The target is a DUF962 domain-containing protein, or possibly one domain of it. The site considered here is a largely nonpolar surface formed by its helices, with a few charged side chains.

Target sequence: MNFRNRDEFWPYFISQHSKPATRKWHFAGTLASLLCLIYSVMFNWRYLFCVPVVAYGIAWYSHFFVEGNVPATFGYPVWSFLCDMKMFGLMLTGKMDEEIKRLGPQLQAY

The starting design is a 71-residue minibinder: QPPPGSPEGKKKAKKAIKLKKLLGITAKKAGKIIKDIIQNPDDEEKVEKNKKKLGKYLVKLIILFIKLLQV

In silico complex, binder last:
């Protein structure tokens, strides 16, 4: 599949995170990595090396063992990062279900 | 996504511009703190105070970035 921009990629990204459990794992991984980043800036810069391990390790675990797919990061690392942060924000504000409903027709293409 | 010329589209565009501007201002303030840390490494009290300030600006940058991605 070829995507022209992030907005075109977003419905595909959500289709690859279809299970609520997969999205919850990504939320936890993103939250842990952000807290690790804040801690490293405030207290111990050496924790910067843990940020990518936590972020990608937890996300990839959820794809292989919960969703049963290949992480979109392997093909589209920048857009996957941006879409993951967007998903985190939607889950944090309780708007994820509304967005899935909005995308409904577009998700059926995948 | 609303049409660019519609009232809804113009409102989203104005919000995105405002968030991008706030991100830039906040990033510049964080950069000044980093510069002060680098230039005054032997003042341990000031360095520790500046690290806490930098953490606060990082949180603000994260919040603004997440808001922009939702626009």
């Amino acid at each position: 599949m070829n995507f022209r921009n992030r907005d075109e990629f977003w419905p595909y990204f959500i289709s690859q995170h279809s299970k609520p459990a997969t999205r919850k794992w990504h939320f936890a991984g993103t939250l842990a990595s952000l807290l690790c980043l804040i801690y490293s800036v405030m207290f111990n810069w050496r924790y910067l090396f843990c940020v990518p391990v936590v972020a990608y390790g937890i996300a990839w675990y959820s794809h292989f063992f919960v969703e049963g797919n290949v992480p979109a990061t392997f093909g589209y690392p920048v857009w996957s990062f941006l879409c993951d942060m967007k998903m985190f924000g939607l889950m944090l504000t309780g708007k994820m279900d509304e967005e899935i409903k909005r995308l409904g027709p577009q998700l059926q293409a995948y | 996504q609303p049409p660019p010329g519609s009232p809804e589209g113009k409102k989203k565009a104005k919000k995105a511009i405002k968030l991008k501007k706030l991100l830039g201002i906040t990033a510049k303030k964080a950069g000044k703190i980093i510069k002060d840390i680098i230039q005054n490494p032997d003042d341990e009290e000031k360095v520790e105070k500046n690290k806490k300030k930098l953490g606060k600006y990082l949180v603000k940058l994260i919040i603004l970035f997440i808001k922009l991605l939702q626009v």

All structures and changes in binding here are predictions, and none has been measured. Each mutant is made from the running best and compared with it. Every edit falls in the binder's second helix.

What is the expected binding outcome of Ile62Phe? The starting design cannot be placed reliably on the target, so Ile62 has no known partners. Binding probably diminishes. The mutant's placement is also uncertain, leaving no contacts to explain why.

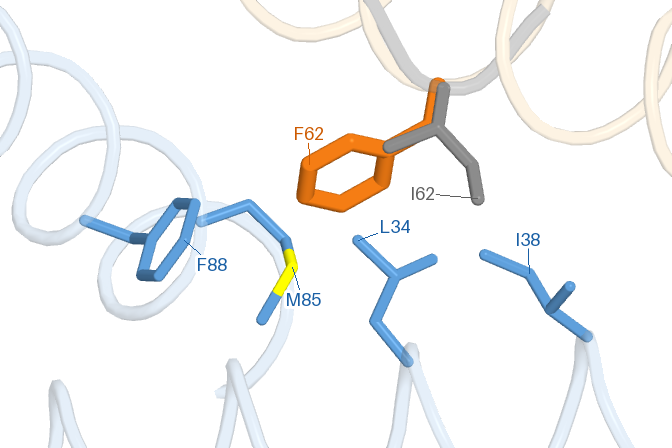
Ile62Phe near target Leu34, Ile38, Met85 and Phe88, with the old side chain gray, the new one orange and target residues blue. These views use one predicted model apiece and draw its polar contacts as dashes; the text counts only contacts that most of the models share.

Is Phe65Met/Gln70Phe a gain, a loss or neutral for binding? Neither original residue has dependable contacts. It is a predicted loss. No clear binding mode emerges, and the effects of the two edits cannot be separated.

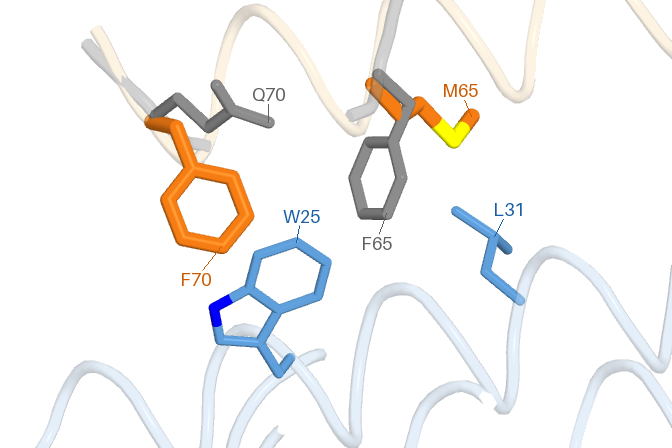
Phe65Met/Gln70Phe near target Trp25 and Leu31, with the old binder overlaid on the new pose.

Would Val47Lys bind better or worse than the running best? Val47 has no established partner. Worse; predicted binding drops. The edit adds a positive charge, but with the complex still unresolved, the cause is unclear.

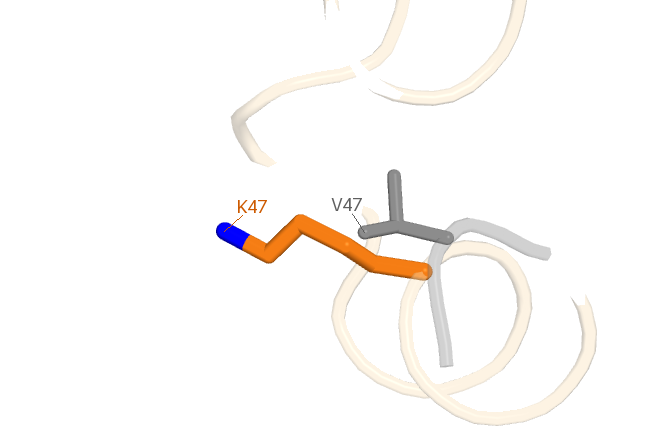
Val47Lys, with no target residue near enough to draw.

Is Gly55Arg/Ile62Lys affinity-enhancing, affinity-reducing or affinity-neutral? What Gly55 and Ile62 touch is unknown. It is computed to reduce affinity. Long, charged side chains may suit a greasy surface poorly, though there is no trustworthy pose to support this.

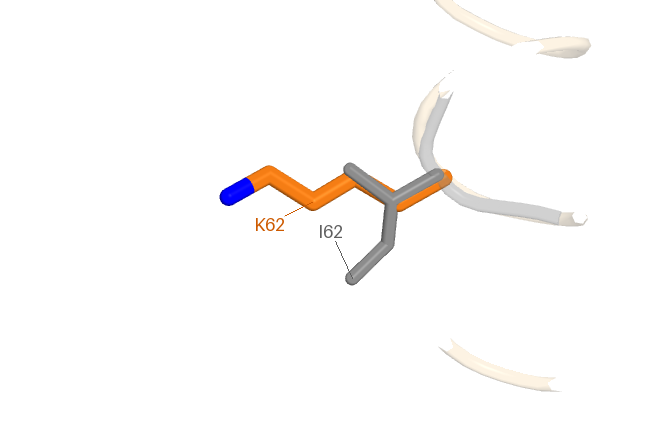
Ile62Lys, with the old binder overlaid on the new pose and no target residue within range.

Is the binder improved by Gly55Trp/Ile66Thr? Neither starting residue can be assigned a partner. It appears not; modelled binding worsens. One edit adds bulk and the other polarity, but the uncertain placement singles out neither.

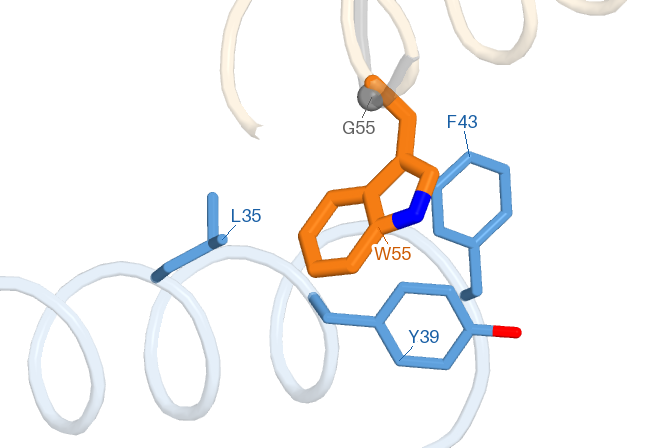
Gly55Trp near target Leu35, Tyr39 and Phe43, with the old binder overlaid on the new pose.

What should Leu69Gln do to binding? Leu69 has no reliable contacts. Predicted binding improves greatly, and this mutant becomes the running best. The binder now has a well-defined position, with its second helix along the target. Gln69 hydrogen-bonds to target Arg6 through both side chain and backbone, and rests against Leu82, Met85 and Lys86. Its amide, which leucine lacks, plausibly helps fix the helix's position on an otherwise oily surface.

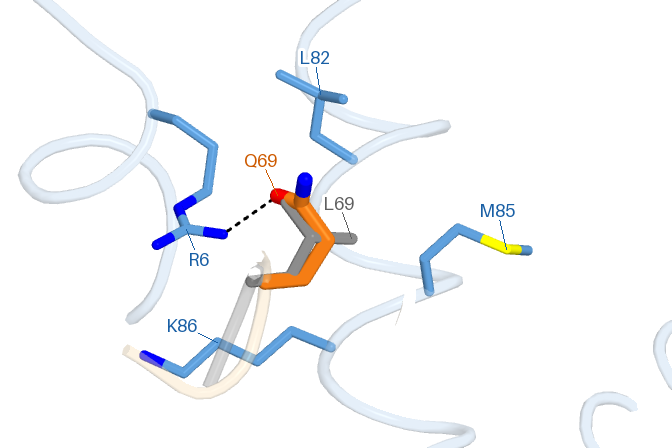
Leu69Gln with target Arg6, Leu82, Met85 and Lys86.

Does Phe65Tyr count as a gain, a loss or neutral? Phe65 nestles against target Phe81, Leu82 and Met85. It is a large predicted loss, and the binder no longer docks convincingly. Tyrosine adds only a hydroxyl, which may be crowded or left without a hydrogen-bond partner among these nonpolar residues.

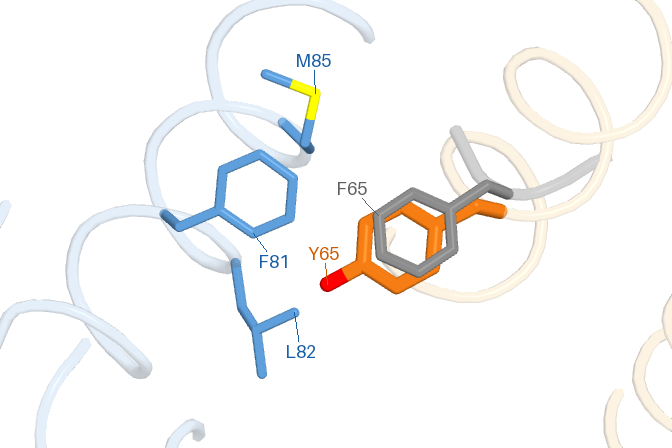
Phe65Tyr overlaid on the earlier pose, with target Phe81, Leu82 and Met85.

Would Gln70Met bind better or worse? Gln70 hydrogen-bonds to the backbone of target Lys86 and touches that residue and Gly89. Better; predicted binding improves, and Met70 is carried forward. It gives up the hydrogen bond and lies against Gly89 and Leu90. Nonpolar contact with the leucine may outweigh the lost bond in this design.

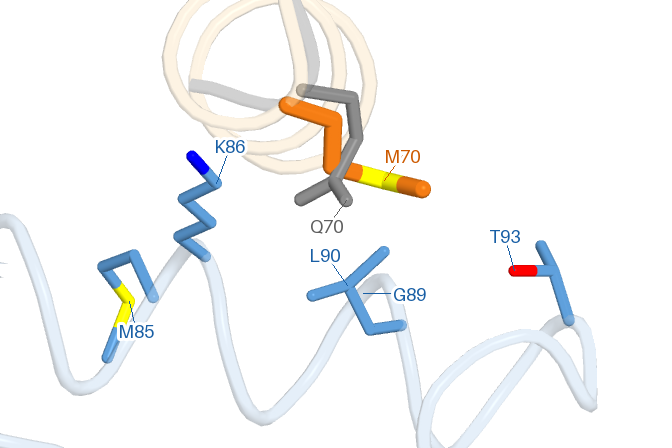
Gln70Met with target Met85, Lys86, Gly89, Leu90 and Thr93.

How would Val59Lys/Gln69Leu affect affinity? Val59 touches target Ile38, while Gln69 bonds to Arg6 and meets Leu82, Met85 and Lys86. Computed affinity falls sharply, and the pose becomes unreliable. Putting a charge beside Ile38 and removing the amide beside Arg6 could each contribute.

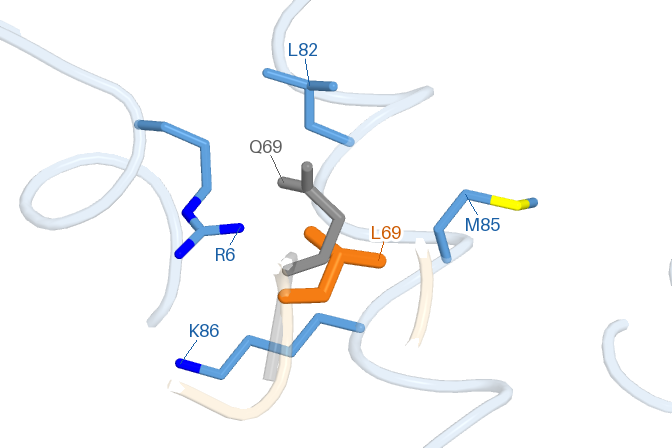
Gln69Leu overlaid on the earlier pose, with target Arg6, Leu82, Met85 and Lys86.

Does Lys52Arg improve the binder? Lys52 leans on target Met42. It appears not; predicted binding hardly changes, and Lys52 stays. Arg52 keeps that contact, hydrogen-bonds to the Met42 backbone and reaches Phe43. At the edge of the interface, such additions may do little more than replace contacts with water.

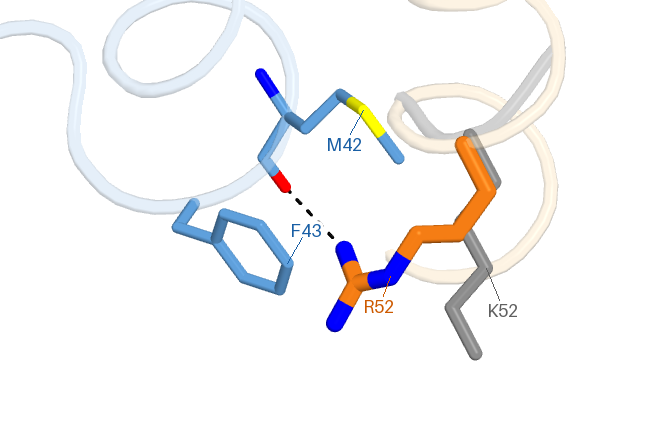
Lys52Arg with target Met42 and Phe43.

What outcome is expected from Ile66Leu? Ile66 sits against target Phe88. Binding probably diminishes. Leu66 touches both Met85 and Phe88, but binder Phe65 loses contact with Leu82. Moving the side chain's branch point may disturb its neighbour's fit.

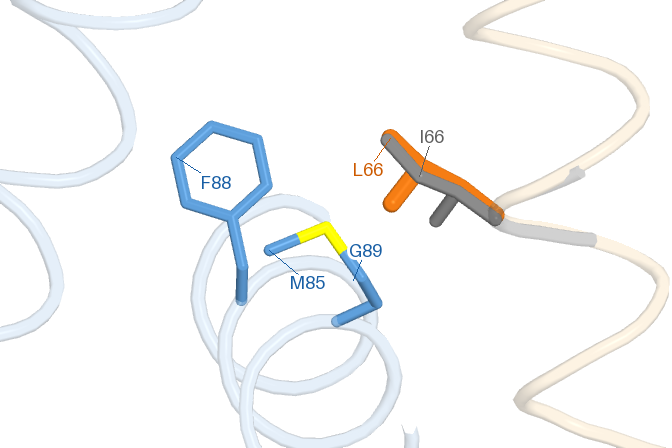
Ile66Leu with target Met85, Phe88 and Gly89.

Is Lys51Glu/Gln69Asn a gain, a loss or neutral? Lys51 touches target Met42, and Gln69 holds Arg6 beside Leu82, Met85 and Lys86. It is a large predicted loss, with no dependable placement. The shorter asparagine may fail to reach Arg6, but the charge reversal at position 51 could equally be responsible.

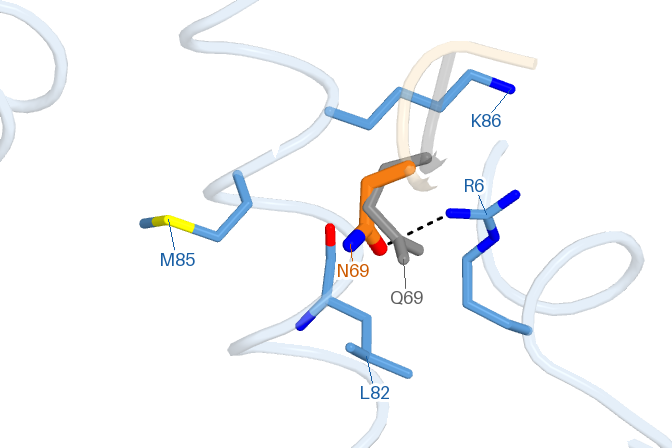
Gln69Asn with target Arg6, Leu82, Met85 and Lys86.

Would Val59Ile bind better or worse than the running best? Val59 meets target Ile38. Neither; predicted binding is about the same, and Val59 remains. Ile59 has the same partner, suggesting that the extra carbon fits but adds little.

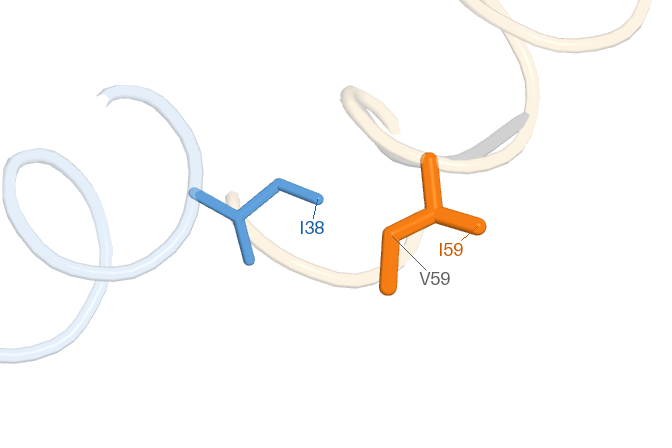
Val59Ile with target Ile38.

Does Gly55Ala/Ile62Phe enhance affinity, reduce it or leave it alone? Gly55 only grazes target Val41 and Met42, while Ile62 contacts Leu34 and Ile38. It is computed to enhance affinity, and both edits join the running best. Ala55 settles against Met42, and Phe62 spans Thr30, Leu34 and Phe88. Binder Ile66 gains contact with Met85, while Lys52 leaves Met42 and Leu58 leaves Ile38.

Alanine may steady the helix, and the ring may bridge the target's helices, but neither can take sole credit. Ile62Phe alone hurt the starting design, so any benefit from it seems to depend on the other edits.

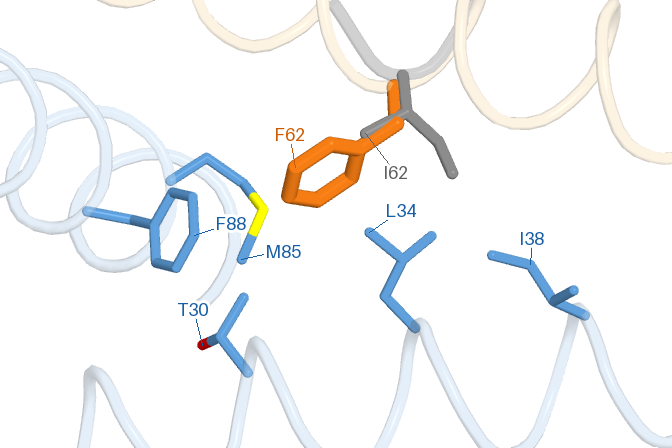
Ile62Phe with target Thr30, Leu34, Ile38, Met85 and Phe88.

Is the binder improved by Leu54Gln/Leu58Phe? Both leucines touch target Val41, and Leu58 also meets Leu37. It appears not; modelled binding worsens. The new residues keep the same partners, so the contacts alone give no explanation. Glutamine may be too polar here, or phenylalanine too bulky.

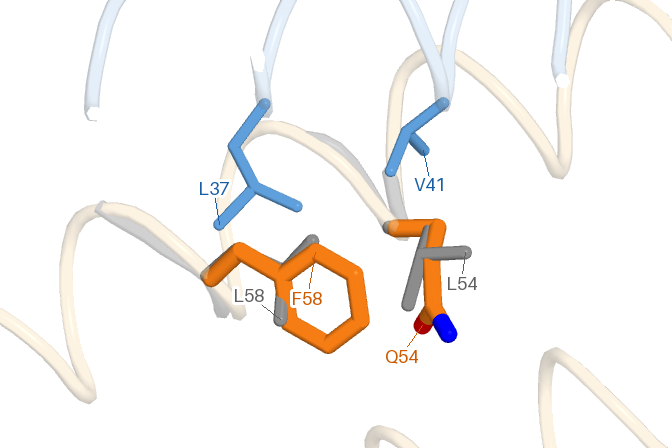
Leu54Gln/Leu58Phe with target Leu37 and Val41.

What is the expected result of Phe62Ile/Gln69Leu? Phe62 contacts target Thr30, Leu34 and Phe88, and Gln69 bonds to Arg6 alongside Leu82, Met85 and Lys86. Binding probably diminishes. Ile62 retains only Leu34, and Leu69 keeps its packing but loses the bonds to Arg6. Binder Leu58 regains Ile38, while Lys51 leaves Met42. Either reversion could explain the decline. The pose survives, so Gln69 is not essential for docking in this background.

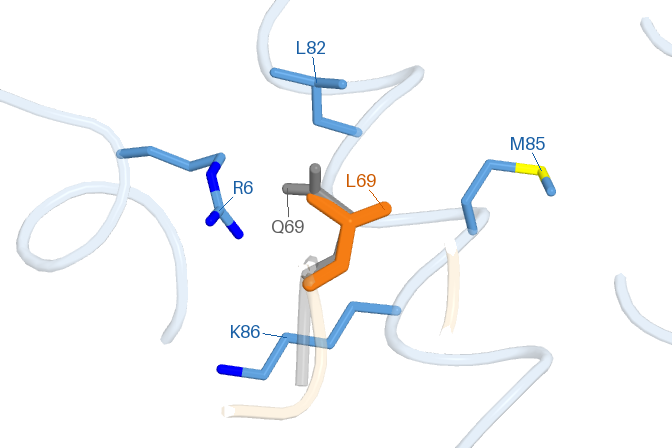
Gln69Leu with target Arg6, Leu82, Met85 and Lys86.

Is Met70Gln a gain, a loss or neutral? Met70 lies against target Gly89 and Leu90. It is predicted to be neutral, and Met70 is kept. Gln70 again bonds to the Lys86 backbone and touches Lys86 and Gly89, while binder Gln1 gains a hydrogen bond to target Asp7. Methionine's earlier advantage thus seems to depend on the rest of the design.

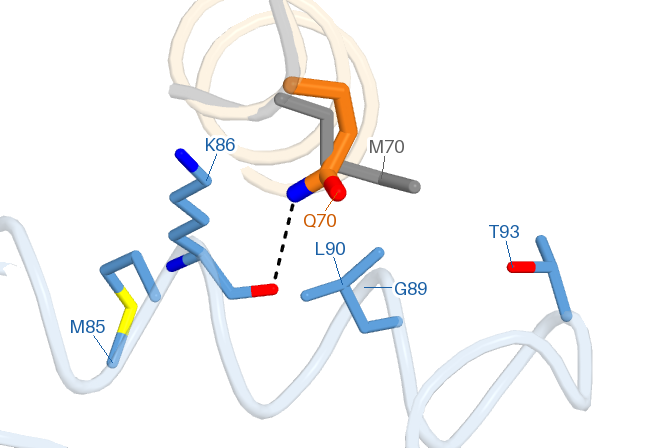
Met70Gln with target Met85, Lys86, Gly89, Leu90 and Thr93.

Would Lys51Leu bind better or worse? Lys51 rests on target Met42. Much worse; predicted binding drops steeply, and the placement becomes uncertain. The contacts do not explain this, since leucine would seem a natural partner for methionine. Lysine's length or charge may matter, which would also fit the result with Lys51Glu/Gln69Asn.

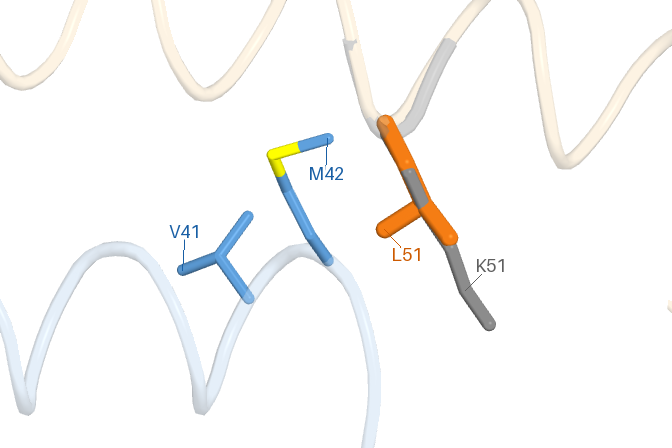
Lys51Leu overlaid on the earlier pose, with target Val41 and Met42.

What does Phe62His do to affinity? Phe62 sits among target Thr30, Leu34 and Phe88. It is computed to reduce affinity greatly, leaving no credible pose. Histidine keeps a ring but brings polar nitrogens into a mostly nonpolar patch. That likely costs more than using the nonpolar isoleucine, with which the binder could still dock.

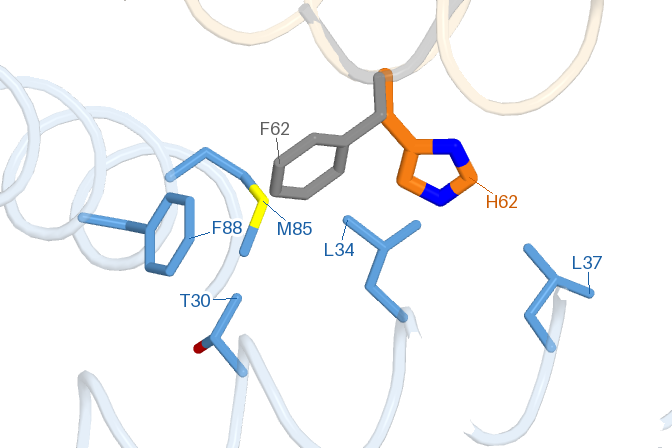
Phe62His with target Thr30, Leu34, Leu37, Met85 and Phe88.

The overall best design carries Gly55Ala/Ile62Phe/Leu69Gln/Gln70Met. It has a confidently modelled interface and is predicted to bind far better than the start.

Final sequence: QPPPGSPEGKKKAKKAIKLKKLLGITAKKAGKIIKDIIQNPDDEEKVEKNKKKLAKYLVKLFILFIKLQMV

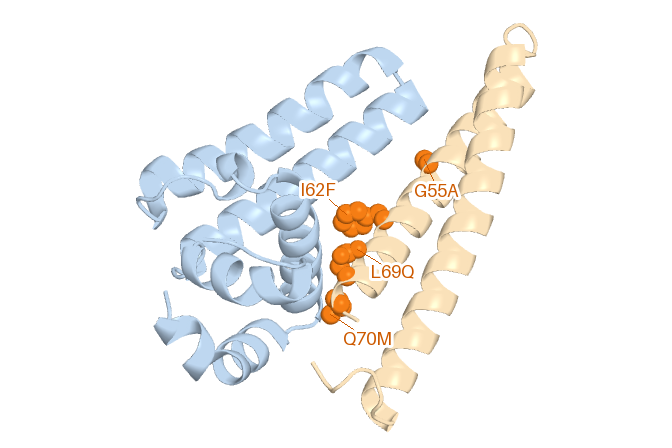
The whole final complex, with the target pale blue, the binder pale orange and side chains that differ from the start as orange spheres.

For this target, the predictions favor a helix with a nonpolar face and a polar anchor near its end. The anchor is binder Gln69, which hydrogen-bonds to target Arg6. At the center, they favor phenylalanine at binder position 65, against target Phe81, Leu82 and Met85, and isoleucine at 66, against Met85 and Phe88. Phe62, reaching Thr30, Leu34 and Phe88, is favored together with a small Ala55 beside Met42.

Further along, binder Leu54 and Leu58 cover the target's Leu37 and Val41 patch, valine or isoleucine at 59 meets Ile38, and Lys51 is best kept beside Met42. Position 52 accepts lysine or arginine, and position 70 accepts methionine or, in the final background, glutamine.

The predictions most clearly disfavor polar rings at 62 and 65 and leucine at 51, with a smaller penalty for leucine at 66. Charges at 55, 59 or 62 and replacements for Gln69 also fare poorly, though only tested alongside other edits. Extra contacts alone do not ensure better predicted binding.